# How do substitutions change an antibody Fv against a Campylobacter rhodanese domain-containing protein?

Target sequence: MRKILLLGAAAAMAFAEISTVQVSPEAIKNYEQIVDIRTPAEWMETGVIKGAKTITFNATDKEGFLNELKANVDLKKPVALICRSGRRSAAAAMMIDSPELNIINLDGGMGSLINQGYKTTPYQK

Starting Fv, heavy chain (HC) and light chain (LC): VH: QVQLVQSGAEVKKPGASVKVSCKAFGYTFTNRYIHWVRQAPGQGLEWVGWIRLYRPDTNYAQKFQGRVTMTRDTSISTAYMELSRLRSDDTAVYYCARLPEGSLAFGIWGQGTMVTVSS VL: DIQMTQSPSSVSASVGDRVTIACRASESLDGFLNWYQQRPGKAPQLLIYAASKLHSGVPSRFSGSGSGTDFTLTINSLQPEDFATYYCQQTVDFPWTFGGGTKLEIK

This is the structural model for those sequences.
């Protein structure tokens, strides 16, 4: 198991940073800031992680997505992205992550999380 | 202007290893990932994997897992791809490429490095 | 892995023609589809990203369309310099995969 460790400059590190984490009910407890990047229809269908922010990711609008993140989370802290299976969240993480950010992809997505028995919170518009 | 310049052609025997370099030039430091893509003679394009340059991490296509190693030296803005236990079907042009400007598309490519594996 | 099927595998056309190239994915791509042009002996060059967005410096005679699993590259008013092989690529899931290519020959 690898710990997430934020390091300053790109100096030699005692620990490797983790950018992708296998999702589980236990793993999500490690993240203060979870963003569900699916569509509103998907949120209504399954519900969401308790406390997660809901911001749809659009492949053609990086700046719009970043602006929504800035309005909803503290970008100086780790931000974990989750979608249905991990595909969209990996793409979003690769598109927006930078030396100044710490974007984590929750691999397996809501599908895997629910299959492991997590009880979602109903989405409220 | 951002540019990727790769090391020269290599001729190798089966069982050997090859290490290809990809040096980035340019003022901007938005170069977050280097991807590697190969193309066998007369064939299409095949994604090999990526390396993240600022917080090191890698992701390799399953068929290369265990034979490919991607590294980088940020002090000289250079990424490397090493492929071991070479076979004749590893003969290909190897490209490095990157994802500029908030897209998931290879907007900048190296010139390619021909690796020939023959007995 | 997401399979990308391109058709036709080759096409011959005259200068001034309209050419269309199809790309079908085995799964929905959510708009994560790119098109590249590769001239003989050269690295590929990006034409279209995000299914329909024209890359900087690409002539407006190139356009991309489609959604879901079905995508099209269109070249209006074919020029002699458009002789090349064209590839589609998905970037929704690793490994990122390319279509098999379409070789465009100018009569």
């Amino acid at each position: 198991m690898r710990k997430i460790l934020l390091l300053g400059a790109a100096a030699a590190m005692a620990f490797a940073e983790i950018s992708t984490v296998q999702v589980s009910p236990e793993a999500i407890k490690n993240y203060e800031q979870i963003v569900d990047i699916r569509t509103p229809a998907e949120w209504m269908e399954t519900g969401v992680i308790k406390g997660a922010k809901t911001i749809t990711f659009n492949a053609t609008d990086k700046e719009g997505f970043l602006n929504e993140l800035k309005a909803n989370v503290d970008l100086k802290k780790p931000v974990a992205l989750i979608c249905r299976s991990g595909r969209r969240s990996a793409a979003a993480a690769m598109m927006i992550d930078s030396p100044e950010l710490n974007i984590i992809n929750l691999d397996g997505g809501m599908g895997s999380l629910i299959n492991q028995g997590y009880k979602t919170t109903p989405y409220q518009k | 202007q951002v540019q990727l310049v790769q090391s020269g052609a290599e001729v190798k025997k089966p069982g050997a290893s090859v290490k290809v370099s990809c040096k980035a030039f340019g003022y901007t430091f938005t170069n977050r990932y280097i991807h590697w893509v190969r193309q066998a003679p007369g064939q299409g394009l095949e994604w090999v994997g990526w390396i993240r340059l600022y917080r090191p991490d890698t992701n390799y296509a399953q068929k290369f897992q265990g034979r490919v190693t991607m590294t980088r030296d940020t002090s000289i803005s250079t990424a490397y791809m090493e492929l071991s236990r070479l076979r004749s079907d590893d003969t290909a042009v190897y490209y490095c490429a990157r994802l500029p400007e908030g897209s998931l598309a290879f907007g900048i490519w190296g010139q390619g490095t021909m690796v020939t594996v023959s007995s | 892995d997401i399979q990308m099927t391109q058709s036709p595998s080759s096409v011959s056309a005259s200068v001034g023609d309209r050419v269309t190239i199809a790309c079908r994915a085995s799964e929905s791509l959510d708009g994560f589809l790119n098109w590249y042009q590769q001239r003989p002996g050269k690295a590929p060059q990006l034409l279209i990203y995000a299914a329909s967005k024209l890359h900087s410096g690409v002539p407006s005679r190139f356009s991309g369309s489609g959604s879901g699993t079905d995508f099209t590259l269109t070249i209006n008013s074919l020029q002699p310099e458009d002789f090349a092989t064209y590839y589609c690529q998905q970037t929704v899931d690793f490994p990122w995969t390319f279509g098999g290519g379409t070789k465009l020959e100018i009569k």

The site centres on target M94, a helix residue surrounded by aromatic and aliphatic side chains from the antibody. The HC also reaches a target loop at D97, S98 and P99, while the LC meets target F57, A59, T60 and R87. Numbering runs sequentially along each chain.

All structures and binding effects here are predicted by computer, not measured in a laboratory.

## LC V to I at position 92

Does LC V to I at position 92 give the target a stronger partner than the starting design?

Yes, a stronger one is predicted, and it becomes the current lead. Both side chains rest against target R87. Isoleucine's extra carbon may cover the arginine's hydrocarbon stem more fully.

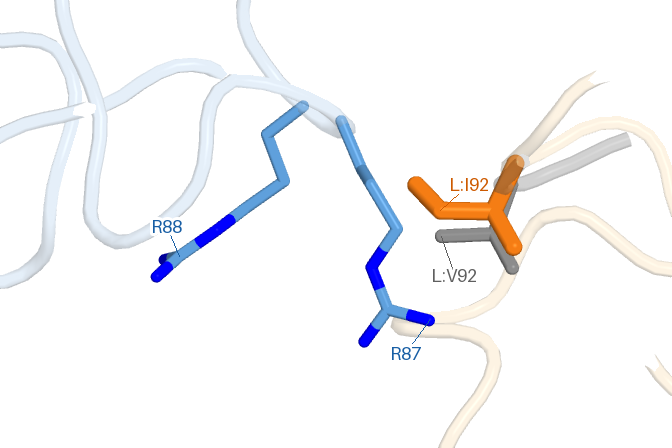
LC V to I at position 92, with the old side chain gray, the new one orange, and target R87 and R88 blue. Throughout, dashed lines are the polar contacts of just the one model drawn; the discussion ignores those that don't recur across predictions.

## HC Y to N at position 33, LC D to N at position 93

True or false: this double asparagine variant binds about as well as the current lead?

False; it is predicted to bind far worse and is set aside. In the lead, HC Y33 lies against target M94 and LC D93 against target R87. The variant cannot be placed reliably, so its contacts are unknown. Losing a ring beside the methionine is a plausible cost, but neither substitution is tested alone.

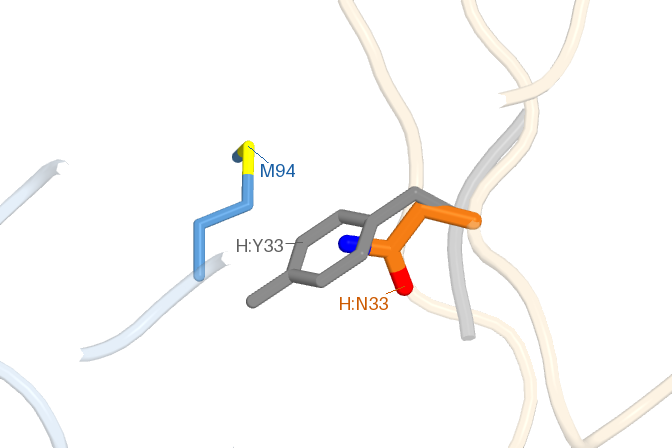
HC Y to N at position 33 near target M94, with the variant laid onto the earlier design's pose.

## HC Y to M at position 33, LC I to W at position 92

Do this methionine and tryptophan weaken or strengthen binding?

They greatly weaken predicted binding, so the lead stands. HC Y33 and LC I92 touch target M94 and R87 respectively, but no dependable arrangement emerges for their replacements. A flexible methionine may be a poor stand-in for a flat ring, or tryptophan may be too bulky.

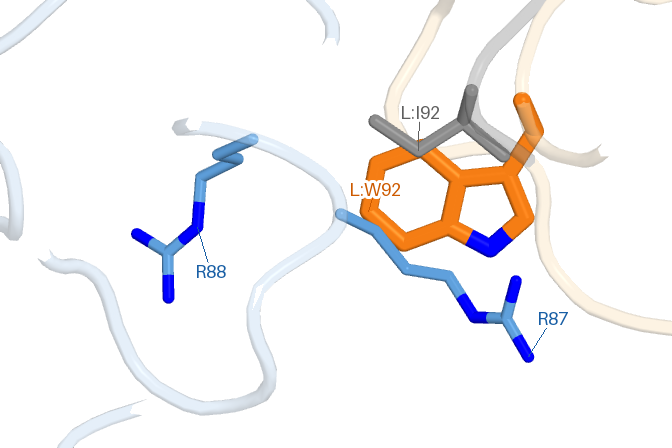
LC I to W at position 92, with target R87 and R88.

## HC L to E at position 104

Is the variant with glutamate here expected to keep, gain or lose binding?

It is expected to lose binding and is dropped. HC L104 nestles against target A91, M94 and M95. Glutamate exchanges those contacts for a salt bridge to target K62, and HC L99 also loses touch with target M94. The new charge pair apparently cannot repay the lost hydrophobic packing.

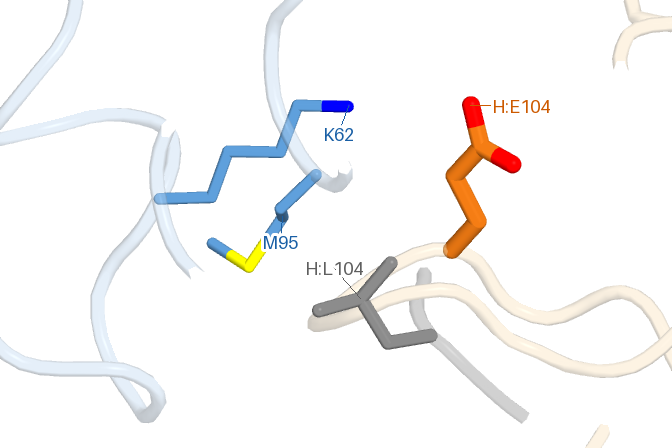
HC L to E at position 104 near target K62 and M95, with the old binder laid onto the new pose.

## HC R to H at position 55

Would you expect histidine here to help the antibody engage the target?

No, predicted engagement is about the same, and the lead is unchanged. HC R55 contacts target F15 and A16, forms a salt bridge with D97 and hydrogen-bonds to the L101 backbone. Histidine only grazes target A16 and E17, and HC R52 loses its hydrogen bond to target S19. New packing of HC R32 and Y33 against target D97 may compensate.

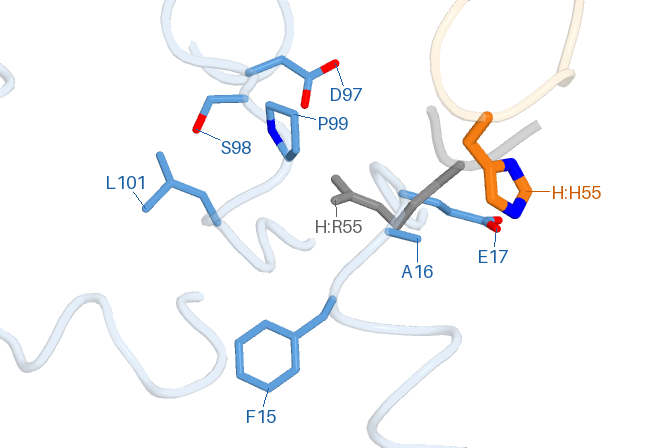
HC R to H at position 55, with target F15, A16, E17, D97 and L101.

## HC Y to F at position 33, HC I to N at position 34

Do these neighbouring substitutions make a stronger partner than the current lead?

Yes, the prediction improves, and both are carried forward. HC Y33 contacts target M94, whereas F33 reaches target I18 and D97 too. HC position 34 makes no lasting contact before or after, and HC R55 gives up its bonds to target D97 and L101. Removing the hydroxyl may let the ring settle better, though HC N34 could also act by adjusting the loop.

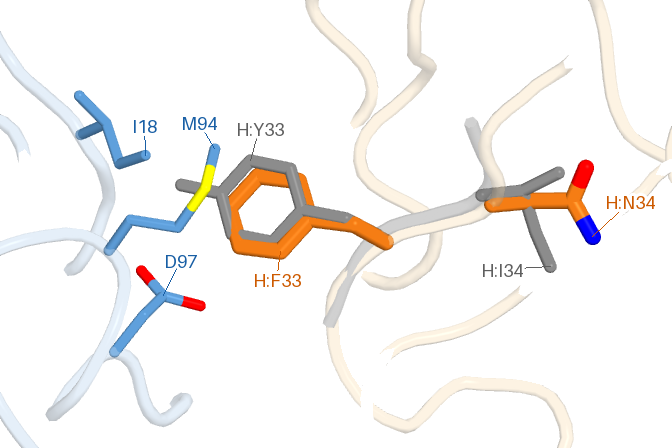
HC Y to F at position 33 and I to N at position 34, with target I18, M94 and D97.

## HC R to S at position 52, HC Y to I at position 54

This serine and isoleucine variant roughly matches the current lead: true or false?

False; modelled binding is far worse, and the pair is dropped. HC R52 contacts target E17 and I18 and forms a salt bridge with D97. HC Y54 lies along target D97 to P99, hydrogen-bonding to D97 and the A16 and S98 backbones. The variant's placement is uncertain, but serine lacks the charge and isoleucine the hydroxyl that probably help hold this loop.

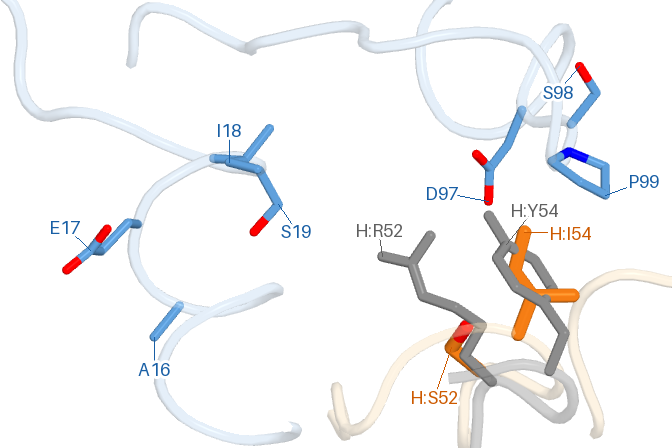
HC R to S at position 52 and Y to I at position 54, with target A16 to S19 and D97 to P99.

## HC E to D at position 101, LC F to T at position 94

Does shrinking these two side chains weaken or strengthen binding?

It strengthens computed binding, making this variant the current lead. HC E101 has a salt bridge to target K62, which the shorter aspartate only brushes. LC F94 touches target M94, while threonine finds no steady partner. Both positions lose interactions, so the contacts do not explain the gain.

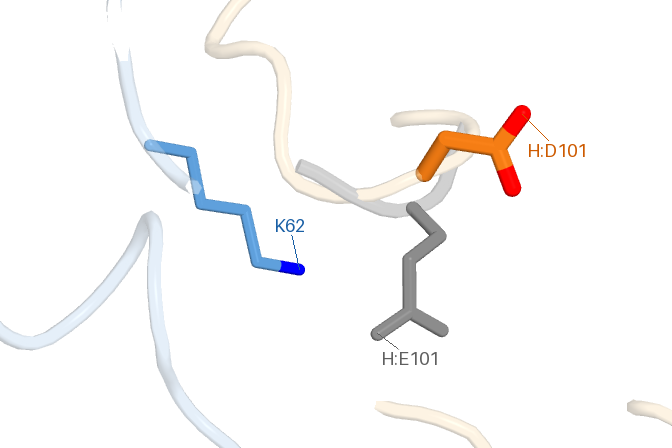
HC E to D at position 101, with target K62.

## HC Y to I at position 54, LC F to M at position 32

With these two rings replaced, should the variant keep, gain or lose binding?

It is predicted to lose a great deal, so both rings stay. Isoleucine retains only target P99 from the tyrosine's loop contacts, with no hydrogen bonds. Methionine keeps the phenylalanine's contacts with target F57, A59 and A91 but misses M95. Other LC contacts with target A59, R87 and R88 disappear, and HC gains at target M94 and K62 seem insufficient to offset the losses.

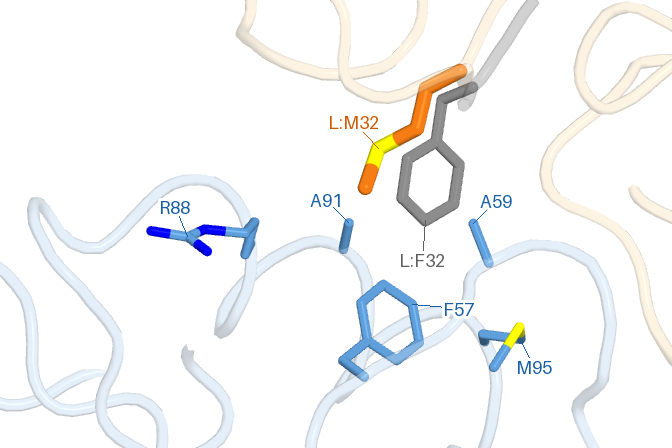
LC F to M at position 32, with target F57, A59, R88, A91 and M95.

## HC F to S at position 29, LC D to L at position 93

Would you expect this serine and leucine to help engagement?

Yes, they are predicted to help, and both join the lead. HC position 29 has no stable target contact either way. LC L93 rests on target R87 as aspartate does, while salt bridges form from LC D30 to target R87 and from HC D101 to target K62, despite the like charge of target E63 nearby. Leucine may suit the arginine's stem better, although the gain belongs to the pair.

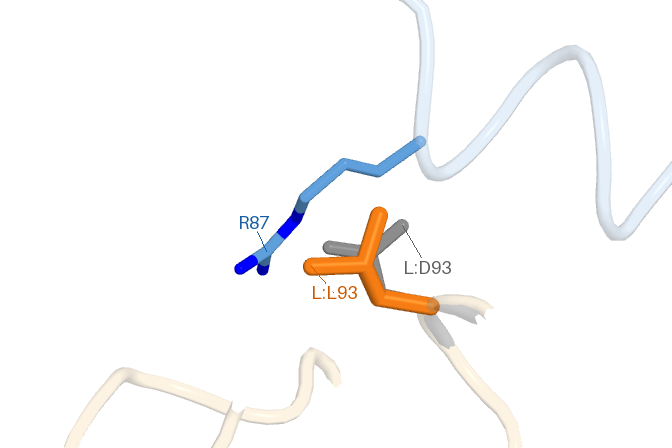
LC D to L at position 93, with target R87.

## HC Y to M at position 54, HC R to M at position 55

Do two methionines here give the target a stronger partner?

No, a weaker one is predicted, and the lead holds. HC M55 settles against target F15 and E17, which arginine only skims. HC M54, however, loses the tyrosine's packing and hydrogen bonds along target D97 to P99, which probably matters more.

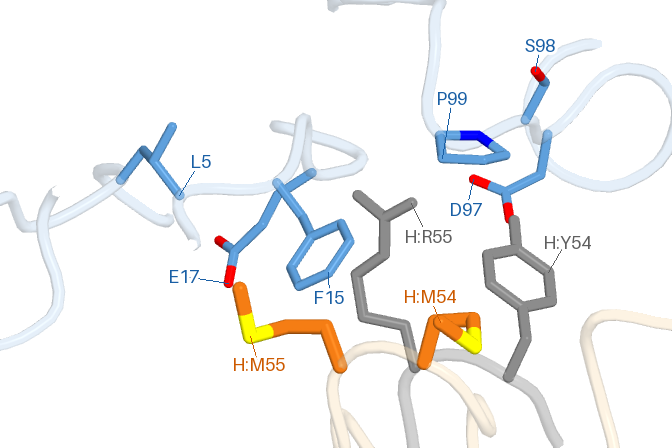
HC Y to M at position 54 and R to M at position 55, with target F15, E17 and D97 to P99.

## HC R to V at position 55, LC G to W at position 31

Is it true that this valine and tryptophan leave binding about equal?

No, predicted binding is far worse, and neither is kept. Valine, like arginine, makes only glancing contact with target F15. LC G31 grazes target A59, but tryptophan finds no lasting contact. The antibody shifts, and LC S28 and D30 lose their bonds to target R87, suggesting that the large ring disturbs this LC loop.

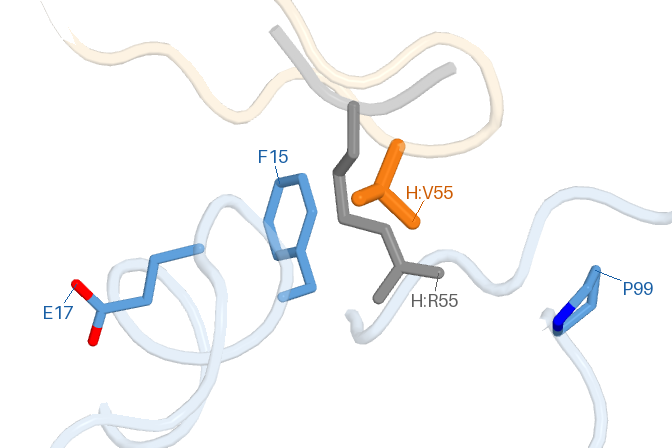
HC R to V at position 55, with target F15, E17 and P99.

## HC F to W at position 33, LC W to D at position 96

Does adding one tryptophan and replacing another with aspartate weaken or strengthen binding?

It sharply weakens modelled binding, so the lead stays. HC W33 preserves the phenylalanine's contacts with target M94 and D97. LC D96 loses the tryptophan's contact with target M94, and HC L99 lets go of it too. Stripping cover from the methionine is a likely cost, though the larger HC ring may contribute.

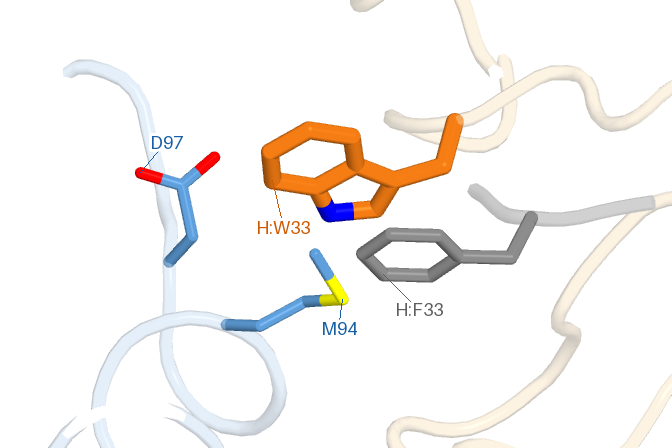
HC F to W at position 33, with target M94 and D97.

## HC L to M at position 104

Is the variant with methionine here likely to keep, gain or lose binding?

It is predicted to lose binding, so leucine remains. Both residues touch target A91, M94 and M95, leaving the difference unexplained by contacts alone. Branched leucine may fit more snugly or give up less flexibility on binding.

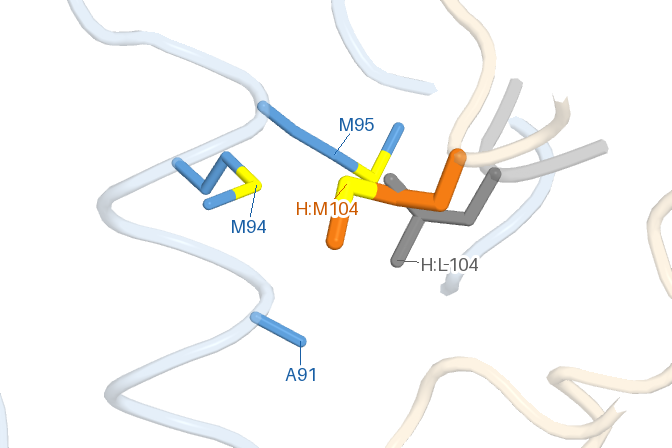
HC L to M at position 104, with target A91, M94 and M95.

## HC G to N at position 102

Should asparagine in place of this glycine help engagement?

No, computed engagement is essentially unaffected, and the lead keeps glycine. HC G102 lightly touches target A59, K62 and M95, while asparagine brushes only M95. HC D101 gains a backbone hydrogen bond to target K62, without evident benefit.

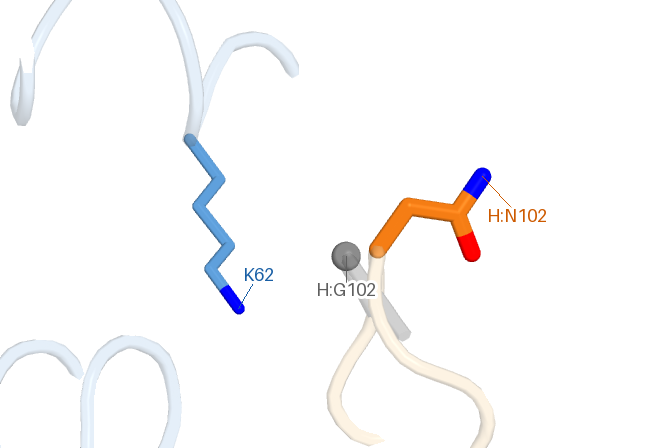
HC G to N at position 102, with target K62.

## What does this target want from a binder?

The best design overall: VH: QVQLVQSGAEVKKPGASVKVSCKAFGYTSTNRFNHWVRQAPGQGLEWVGWIRLYRPDTNYAQKFQGRVTMTRDTSISTAYMELSRLRSDDTAVYYCARLPDGSLAFGIWGQGTMVTVSS VL: DIQMTQSPSSVSASVGDRVTIACRASESLDGFLNWYQQRPGKAPQLLIYAASKLHSGVPSRFSGSGSGTDFTLTINSLQPEDFATYYCQQTILTPWTFGGGTKLEIK

On HC it carries F to S at position 29, Y to F at position 33, I to N at position 34 and E to D at position 101. On LC it carries V to I at position 92, D to L at position 93 and F to T at position 94. It is predicted to bind far better than the start, with a confidently modelled interface.

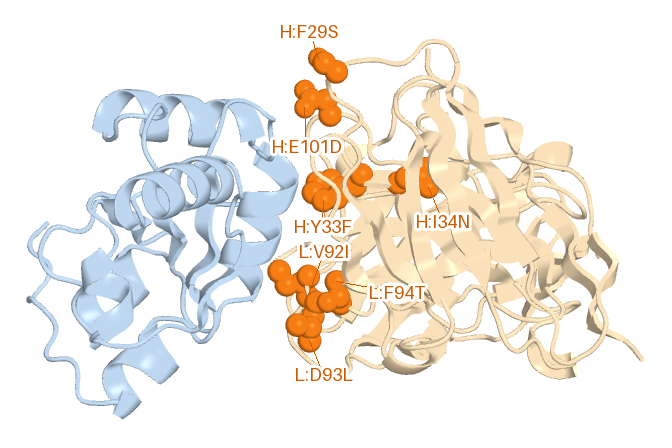
The whole final complex, with the target pale blue, the binder pale orange and side chains that differ from the start as orange spheres.

The predictions favor hydrophobic cover for target M94, supplied by HC F33, W50, L99 and L104 and LC W96, with LC F32 on the adjoining surface. At HC position 104, leucine outperforms both glutamate and methionine.

At target D97 to P99, they favor the hydrogen-bonding ring of HC Y54 alongside the positive charge of HC R52. Every variant lacking that tyrosine fares worse, although each carries a second substitution. Around target R87, they favor medium-sized aliphatic residues at LC positions 92 and 93, with acidic LC E27 and D30 pairing with the charge.

The predictions argue against trading packing at target M94 for acidic side chains. From paired substitutions only, they also caution against removing the rings at HC position 33 and LC position 32, or placing tryptophan at LC position 31 or 92.